# Designing an antibody Fv against a DUF5619 protein

The target is a DUF5619 domain-containing protein from Flavobacterium: MKYTEEQILAKAKKVMKDVKGKFYSEDCVEGALYQKADKIISGKNKNKIMPTWNVSIKAIFNNIDILTISDETGEPLFYMNFNTLFFDIEKDERGYFRVGLPRD

The starting Fv, with its heavy (HC) and light (LC) chains numbered sequentially: VH: QVQLQESGPGLVKPSQTLSLSCTVSGGSSSISKSYWSWIRQYPGKGLEWIGYISYSGDTYYNPSLKSRITISQHTSENQFSLKLNSVTVADTAVYYCARIDDNVSPKTGDLIWGQGTMVTVSS VL: QSVLTQPPSASGSPGQSVTISCTGTSSDVGGGFPVSWYQHHPGKAPKLIISENNKRPSGVPDRFSGSKSGNTASLTVSGLQAEDEAEYYCSSIIDDRSLVFGGGTKLTVL

Folding the sequences together gives this model.
């Protein structure tokens, strides 16, 4: 493991603040699960096997979304909503965003 | 078959706390078994979801209102309540209580609505 | 404005069909979240008429139907009757965190 759980949870809160905006909640980040050999299912790294953290994000009606963070870079890869739709995460001068979703 | 009835004052002064109750009856209507929500309708038909309380007492609030809302359950009376602090005229609306699906983690958010009660915030 | 966009009004003559649209984004309707439709007659509780995009609850006439494609859901009322004159709202979930509604469509039966 290149990153600690504490470092990953801190990154996750920053990412969630950026991507959720007014829908952000300080208690939305529930925990992180390390995966030594995760097969990536979305984005430019699709089908690669790499170490990741799967961060559980609280959603409405006790549902859970998953934010996947690379243990190689400490950077977010993609976000899966509880309806199993995937959104790649990128970063620009304004912060992190989910590709294809409205910002603000 | 489940029935929901809102009750509370029709008029509240600015800066006061709005308090509403919802009485649940009929069918398998125990409040210990669902998600119980408040919604309001502004003059001119805008709808805004306020939040819910689960059967286990967990609350989930609309972020725009979170600092002013308390939703509570009163299991022995088969009621749940809304308190909205520091009201202004912008809080004038028809307030509805509702049941959200009987499942533990409902994905639809489908509502069975009460009749609604008009609340006016005015000096 | 409302998060989900509906036309403010629609009309048809008895026996005709009318379709009401509900347009959102990939954060809600297009995010895989099911769309519900409610009928609201003044002075009554709103009533669920379509669940999960296209399913009718028990007791809802089969002249009400729903569909969804991409970011847009549709409610079709066929064989219009005078009692169908009401306000119709769509609803979904936005950003996995909140219920959201359309602005409502007043259906007039001519």
């Amino acid at each position: 493991m290149k990153y600690t759980e504490e470092q990953i949870l801190a990154k996750a809160k920053k990412v969630m603040k950026d991507v959720k905006g007014k829908f952000y909640s300080e208690d939305c980040v529930e925990g992180a699960l390390y995966q030594k050999a995760d097969k990536i299912i979305s984005g430019k790294n699709k089908n690669k096997i790499m170490p990741t953290w799967n961060v559980s994000i609280k959603a409405i009606f006790n549902n859970i979304d998953i934010l996947t963070i690379s243990d190689e870079t400490g950077e977010p890869l993609f976000y899966m909503n509880f309806n199993t739709l995937f959104f790649d995460i990128e970063k620009d001068e304004r912060g992190y965003f989910r590709v294809g979703l409205p910002r603000d | 078959q489940v029935q929901l009835q809102e009750s509370g004052p029709g008029l509240v002064k600015p800066s006061q706390t709005l308090s509403l109750s919802c009485t649940v009856s009929g069918g398998s209507s125990s409040i210990s078994k669902s998600y119980w929500s408040w919604i309001r309708q502004y003059p001119g038909k805008g709808l805004e979801w306020i939040g819910y309380i689960s059967y286990s007492g967990d609350t989930y609030y609309n972020p725009s209102l979170k600092s002013r809302i308390t939703i509570s359950q009163h299991t022995s009376e088969n009621q749940f309540s809304l308190k909205l602090n520091s009201v202004t005229v912008a809080d004038t609306a028809v307030y509805y209580c509702a049941r959200i699906d009987d499942n533990v983690s409902p994905k639809t958010g489908d509502l069975i609505w009460g009749q609604g009660t008009m609340v006016t915030v005015s000096s | 404005q409302s998060v989900l966009t509906q036309p403010p009004s629609a009309s048809g003559s008895p026996g005709q069909s009318v379709t009401i649209s509900c347009t959102g984004t990939s954060s809600d309707v297009g995010g895989g979240f099911p769309v519900s439709w409610y009928q609201h007659h003044p002075g009554k509780a709103p009533k669920l008429i379509i669940s999960e995009n296209n399913k009718r609850p028990s007791g809802v006439p089969d002249r009400f139907s729903g569909s969804k494609s991409g970011n847009t859901a549709s409610l079709t009322v066929s064989g219009l009757q005078a009692e169908d004159e009401a306000e119709y709202y769509c609803s979904s979930i936005i950003d996995d965190r909140s219920l959201v509604f359309g602005g409502g469509t007043k259906l007039t039966v001519l």

However believable they seem, all structures and binding effects here are computed, not measured.

## The loops around target Phe61

The first design, LC Gly31Pro/Asp95Gly/Leu99Tyr, sharply reduces predicted binding. (Residues without HC or LC are the target's.) In the parent, the best design so far, LC Gly31 hydrogen-bonds to Asn81, LC Asp95 forms salt bridges with Lys20 and Arg98, and LC Leu99 rests on Phe61. Losing the charge may matter, but the variant cannot be placed reliably.

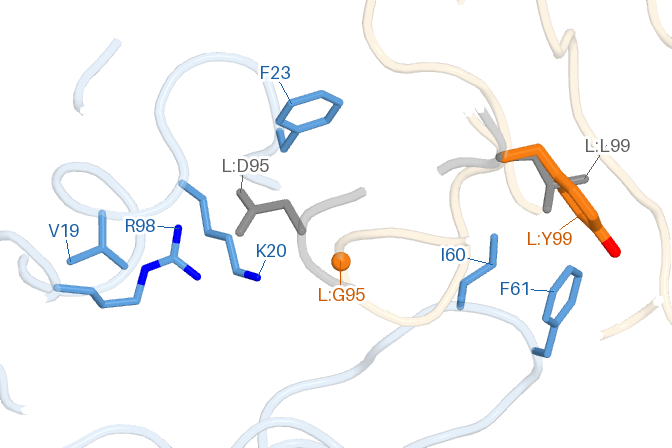
LC Asp95Gly/Leu99Tyr on the parent's pose near Lys20, Phe61 and Arg98, with old side chains gray, new ones orange and the target blue. These views use one predicted model apiece and draw its polar contacts as dashes; only those that persist from model to model count as bonds in the text.

With HC Tyr35Leu/Tyr52Arg and LC Gly32Phe, computed binding goes down steeply. Both tyrosines originally lie against Phe61, with HC Tyr35 hydrogen-bonding to Asn62 and HC Tyr52 to the Phe61 backbone; LC Gly32 bonds to Asn83. No dependable pose emerges, perhaps because neither replacement combines a ring with a hydroxyl.

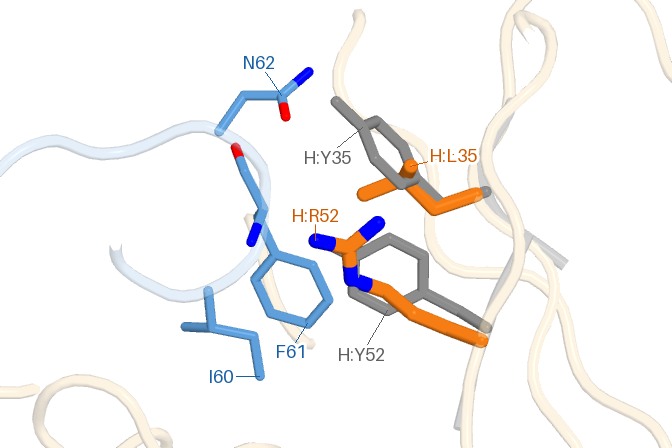
HC Tyr35Leu/Tyr52Arg on the parent's pose, beside Ile60, Phe61 and Asn62.

HC Tyr52Phe/Gly109Leu with LC Gly31Trp scores below the parent. HC Leu109 reaches Phe61, and LC Trp31 trades the Asn81 bond for packing on Phe87. However, the pose shifts and HC Phe52 holds no stable contact, so the added hydrophobic surface apparently fails to compensate.

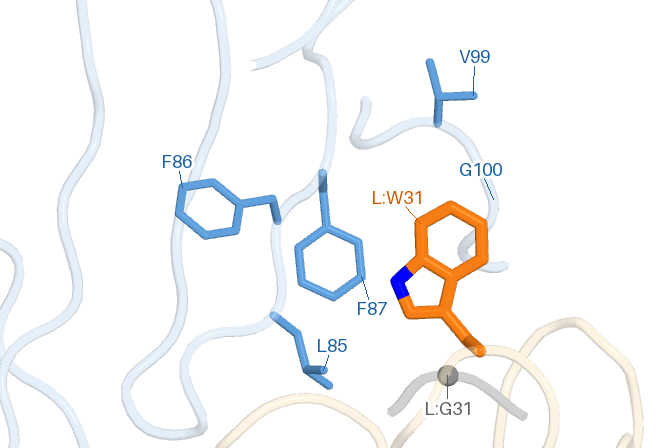
LC Gly31Trp near Leu85 and Phe87, with the parent laid onto the new pose.

HC Tyr52Glu/Gly109Lys with LC Asp96Pro is predicted to be severely damaging. The pose is uncertain, but the HC edits put charges where Phe61 lies in the parent. LC Asp96 also pairs with Lys20 and bonds backbone to backbone with Ile60, and proline offers neither a charge nor an amide hydrogen.

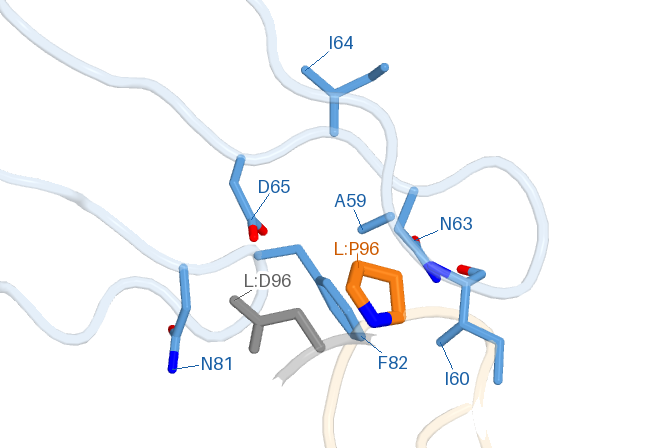
LC Asp96Pro on the parent's pose, near Ile60, Asp65 and Phe82.

Predicted binding is reduced by HC Pro106Ser with LC Gly32Tyr/Arg97Asn. HC Ser106 loses proline's marginal contact with Phe61, and LC Tyr32 exchanges the Asn83 bond for packing on Leu85 and Phe87. LC Asn97 still touches Phe23 but lacks arginine's hydrogen bonds to the Phe23 and Lys58 backbones, a possible cost.

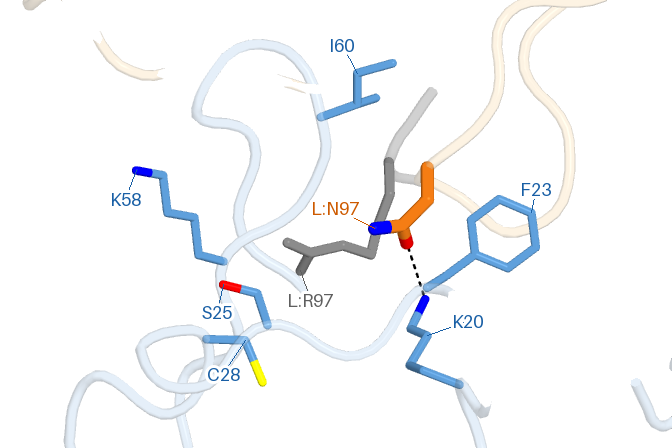
LC Arg97Asn beside Lys20, Phe23 and Lys58.

HC Tyr52Phe with LC Ser26Val is computed to be unfavorable. HC Phe52 sits against Ile60 and Phe61 but has no hydroxyl for the Phe61 backbone. LC Val26 likewise swaps a hydrogen bond to Gly100 for contact with Leu101. Either loss could be responsible.

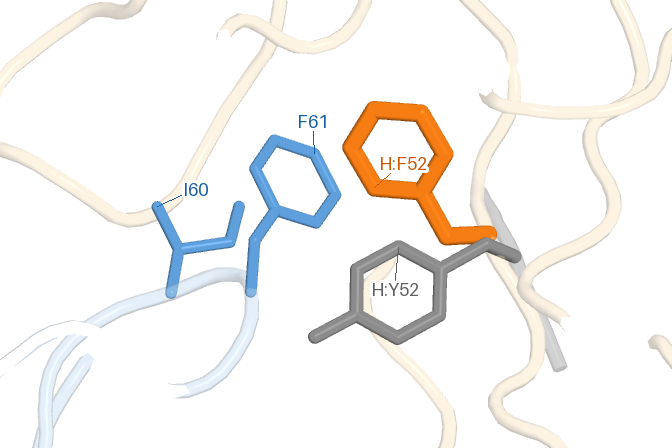
HC Tyr52Phe beside Ile60 and Phe61, with the parent laid onto the new pose.

## LC CDR3 at target Lys20 and Phe23

LC Ile94Phe/Arg97Ser/Ser98Leu improves predicted binding and becomes the parent. LC Phe94 replaces isoleucine against Phe23, and LC Leu98 covers that ring where serine only grazes it. LC Ser97 gives up arginine's backbone partners and hydrogen-bonds to Lys20. Burying Phe23 while removing a positive charge near Lys20 is a plausible joint explanation.

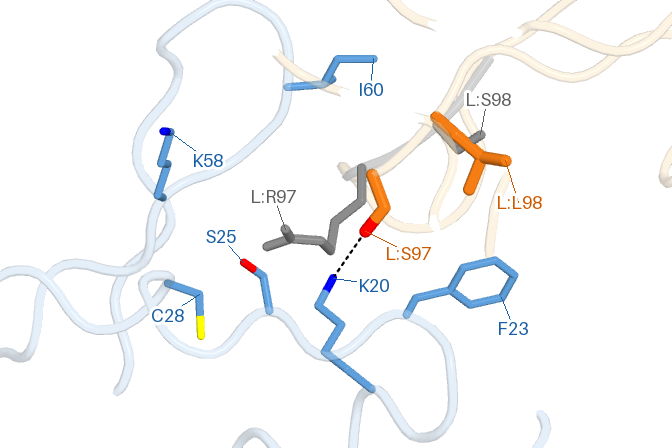
LC Arg97Ser/Ser98Leu around Lys20, Phe23 and Ile60.

Computed binding goes down with HC Pro106Thr and LC Gly32Val/Ser97Val. LC Val97 cannot keep the hydrogen bond to Lys20. HC Thr106 loses a backbone bond to Asn63, and LC Val32 meets Leu85 instead of bonding to Asn83, so the cost may be shared.

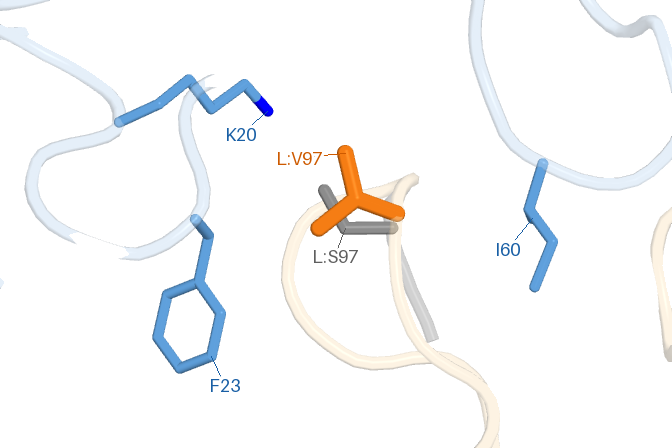
LC Ser97Val near Lys20, Phe23 and Ile60.

LC Asp96Tyr/Ser97Ala scores below the parent. LC Tyr96 keeps the Ile60 backbone bond, escapes the like charge of Asp65 and reaches Ala59 and Asn83, but drops aspartate's bond to the Phe82 backbone. LC Ala97, like valine, cannot bond to Lys20, which suggests that the hydroxyl is useful.

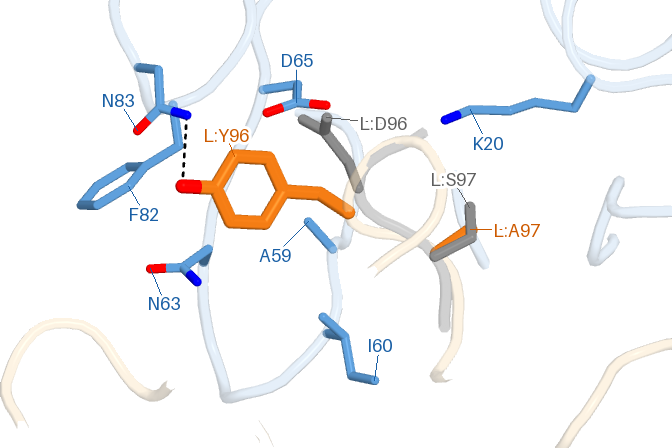
LC Asp96Tyr/Ser97Ala among Lys20, Ile60, Asp65, Phe82 and Asn83.

## LC CDR1 and the target's C-terminal loop

HC Tyr55Ala with LC Ser26Phe leaves predicted binding essentially unchanged, and the parent stays. HC Tyr55 only brushes Asn62, so alanine sacrifices little. LC Phe26 loses the Gly100 hydrogen bond and hardly engages the loop. That bond seems dispensable, pointing to HC Tyr52Phe as the likelier problem in the earlier pairing with LC Ser26Val.

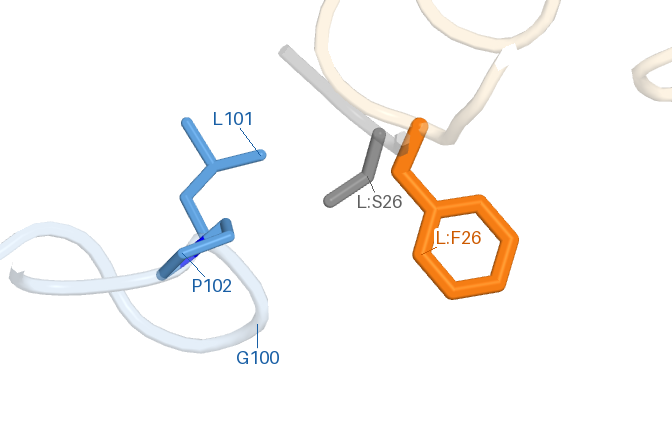
LC Ser26Phe beside Gly100, Leu101 and Pro102.

LC Ser27Leu/Phe33Tyr is computed to be highly favorable and is carried forward. LC Leu27 nestles against Leu101 and Pro102, nonpolar residues that serine scarcely reaches. LC Tyr33 retains Phe82 but leaves Asn83. Farther away, HC Lys66 gains a salt bridge with Asp27. The loop's hydrogen bonds to Gly100, Asn81 and Asn83 disappear, so the new packing and charge pair may outweigh them.

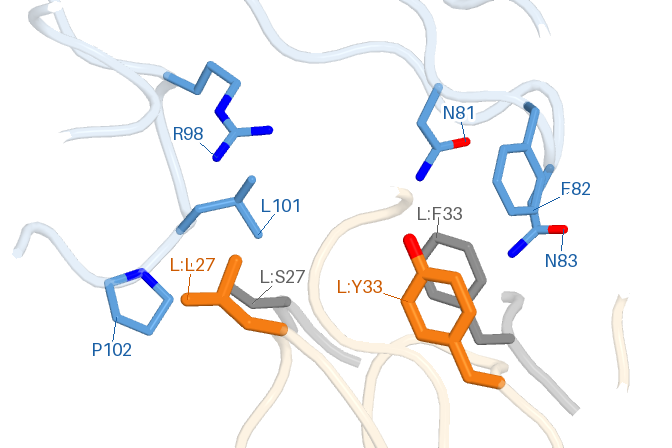
LC Ser27Leu/Phe33Tyr with Phe82, Asn83, Leu101 and Pro102.

## Side chains facing target Phe61 and Lys20

HC Ile100Phe with LC Ser97Thr is predicted to be advantageous and becomes the parent. HC Phe100 takes over isoleucine's contact with Phe61, while LC Leu99 eases away from that ring. LC Thr97 preserves the Lys20 hydrogen bond. Aromatic packing may help, but the similar contacts do not reveal which edit matters.

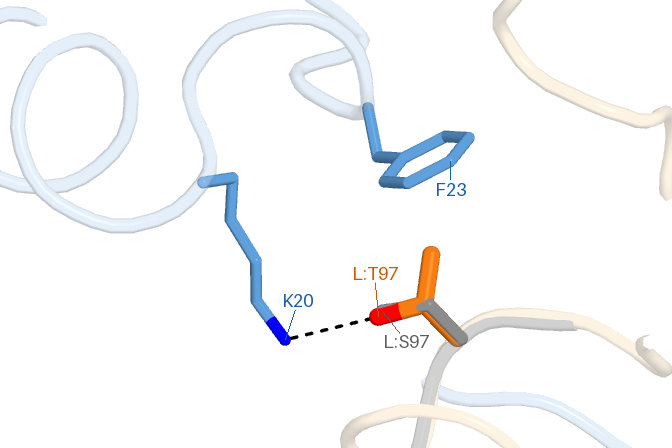
LC Ser97Thr beside Lys20 and Phe23.

Predicted binding is reduced with HC Tyr35Val and LC Tyr33Trp/Leu99Trp. Both tryptophans press against Ile60 and Phe61, yet HC Val35 loses the tyrosine's hold on Phe61 and Asn62, and HC Tyr60 loses its bond to the Ile60 backbone. Extra bulk seems a poor substitute for these interactions.

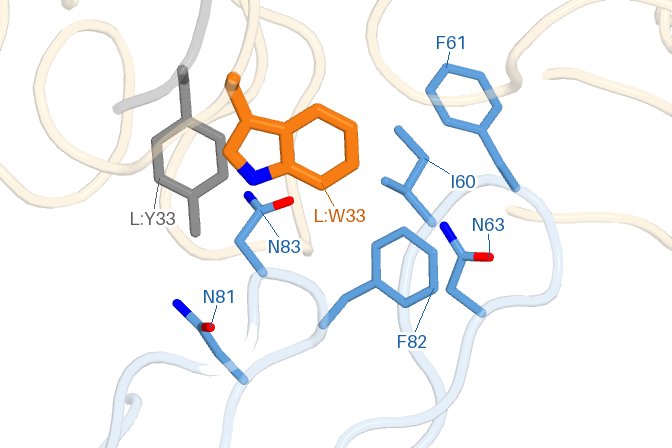
LC Tyr33Trp near Ile60, Phe61 and Phe82.

HC Tyr35Phe/Gly109Phe with LC Asp96Glu also scores below the parent. HC Phe109 reaches Phe61 and Phe82, and LC Glu96 forms salt bridges with Lys20 and Arg98. Against these gains, HC Phe35 cannot hydrogen-bond to Asn62, LC Glu96 lacks the Phe82 backbone bond, and LC Thr97 releases Lys20. Well-placed hydrogen bonds may count for more than added charge pairs.

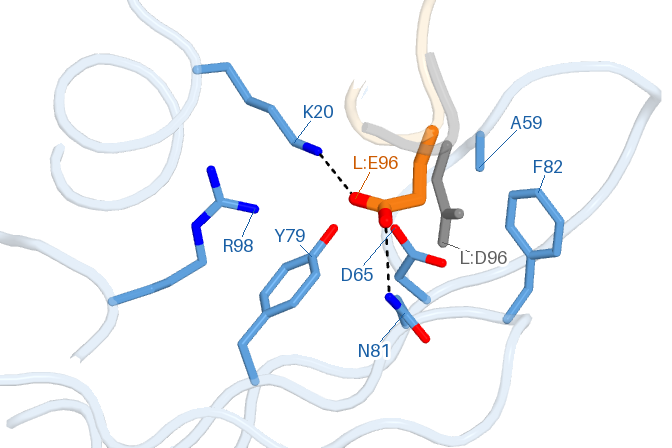
LC Asp96Glu among Lys20, Asp65, Phe82 and Arg98.

With LC Phe94Ser/Thr97Arg, computed binding goes far down. LC Ser94 no longer covers Phe23, and LC Arg97 loses the Lys20 bond without recovering the bonds arginine makes in the starting design. The pose shifts, pulling HC Tyr60 off Lys58 and Ala59. Both edits plausibly contribute.

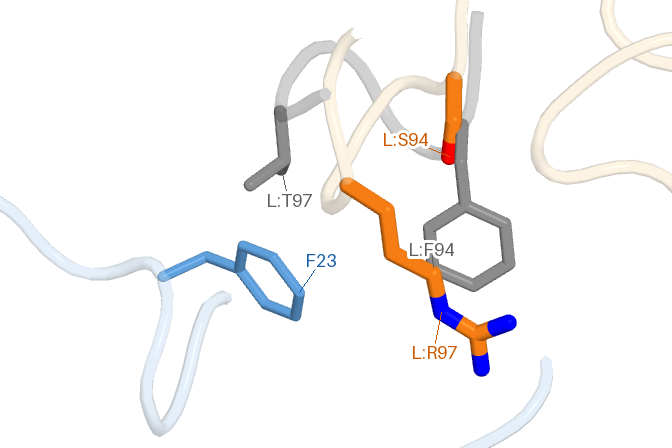
LC Phe94Ser/Thr97Arg near Phe23, with the parent laid onto the new pose.

## The interface as a whole

The best design carries HC Ile100Phe and LC Ser27Leu/Phe33Tyr/Ile94Phe/Arg97Thr/Ser98Leu. Its interface is confidently modelled, and its predicted binding is greatly improved over the start.

Its sequence: VH: QVQLQESGPGLVKPSQTLSLSCTVSGGSSSISKSYWSWIRQYPGKGLEWIGYISYSGDTYYNPSLKSRITISQHTSENQFSLKLNSVTVADTAVYYCARFDDNVSPKTGDLIWGQGTMVTVSS VL: QSVLTQPPSASGSPGQSVTISCTGTSLDVGGGYPVSWYQHHPGKAPKLIISENNKRPSGVPDRFSGSKSGNTASLTVSGLQAEDEAEYYCSSIFDDTLLVFGGGTKLTVL

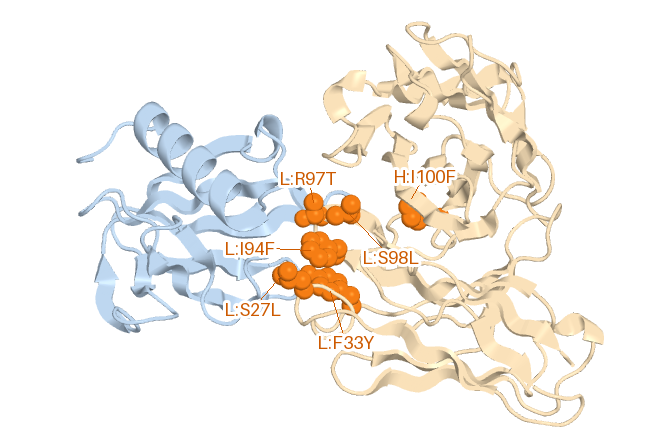
The final complex, with the target pale blue, the binder pale orange and changed side chains as orange spheres.

The predictions favor aromatic side chains around Phe61: HC Phe100, plus HC Tyr35 and Tyr52, whose hydroxyls bond to Asn62 and the backbone. HC Tyr60 holds the neighbouring Lys58–Ile60 strand. Phe23 suits hydrophobic cover from LC Phe94 and Leu98, Phe82 the ring of LC Tyr33, and Leu101 and Pro102 a leucine at LC 27. Near Lys20, the preferred arrangement is aspartate at LC 95 and 96 with a small hydroxyl side chain at LC 97.

Because edits come in groups, these preferences remain inferences. The predictions argue against replacing HC Tyr35, HC Tyr52, HC Pro106 or either aspartate, stripping the cover from Phe23, and enlarging the glycines at HC 109, LC 31 and LC 32, even when the larger residue finds new contacts.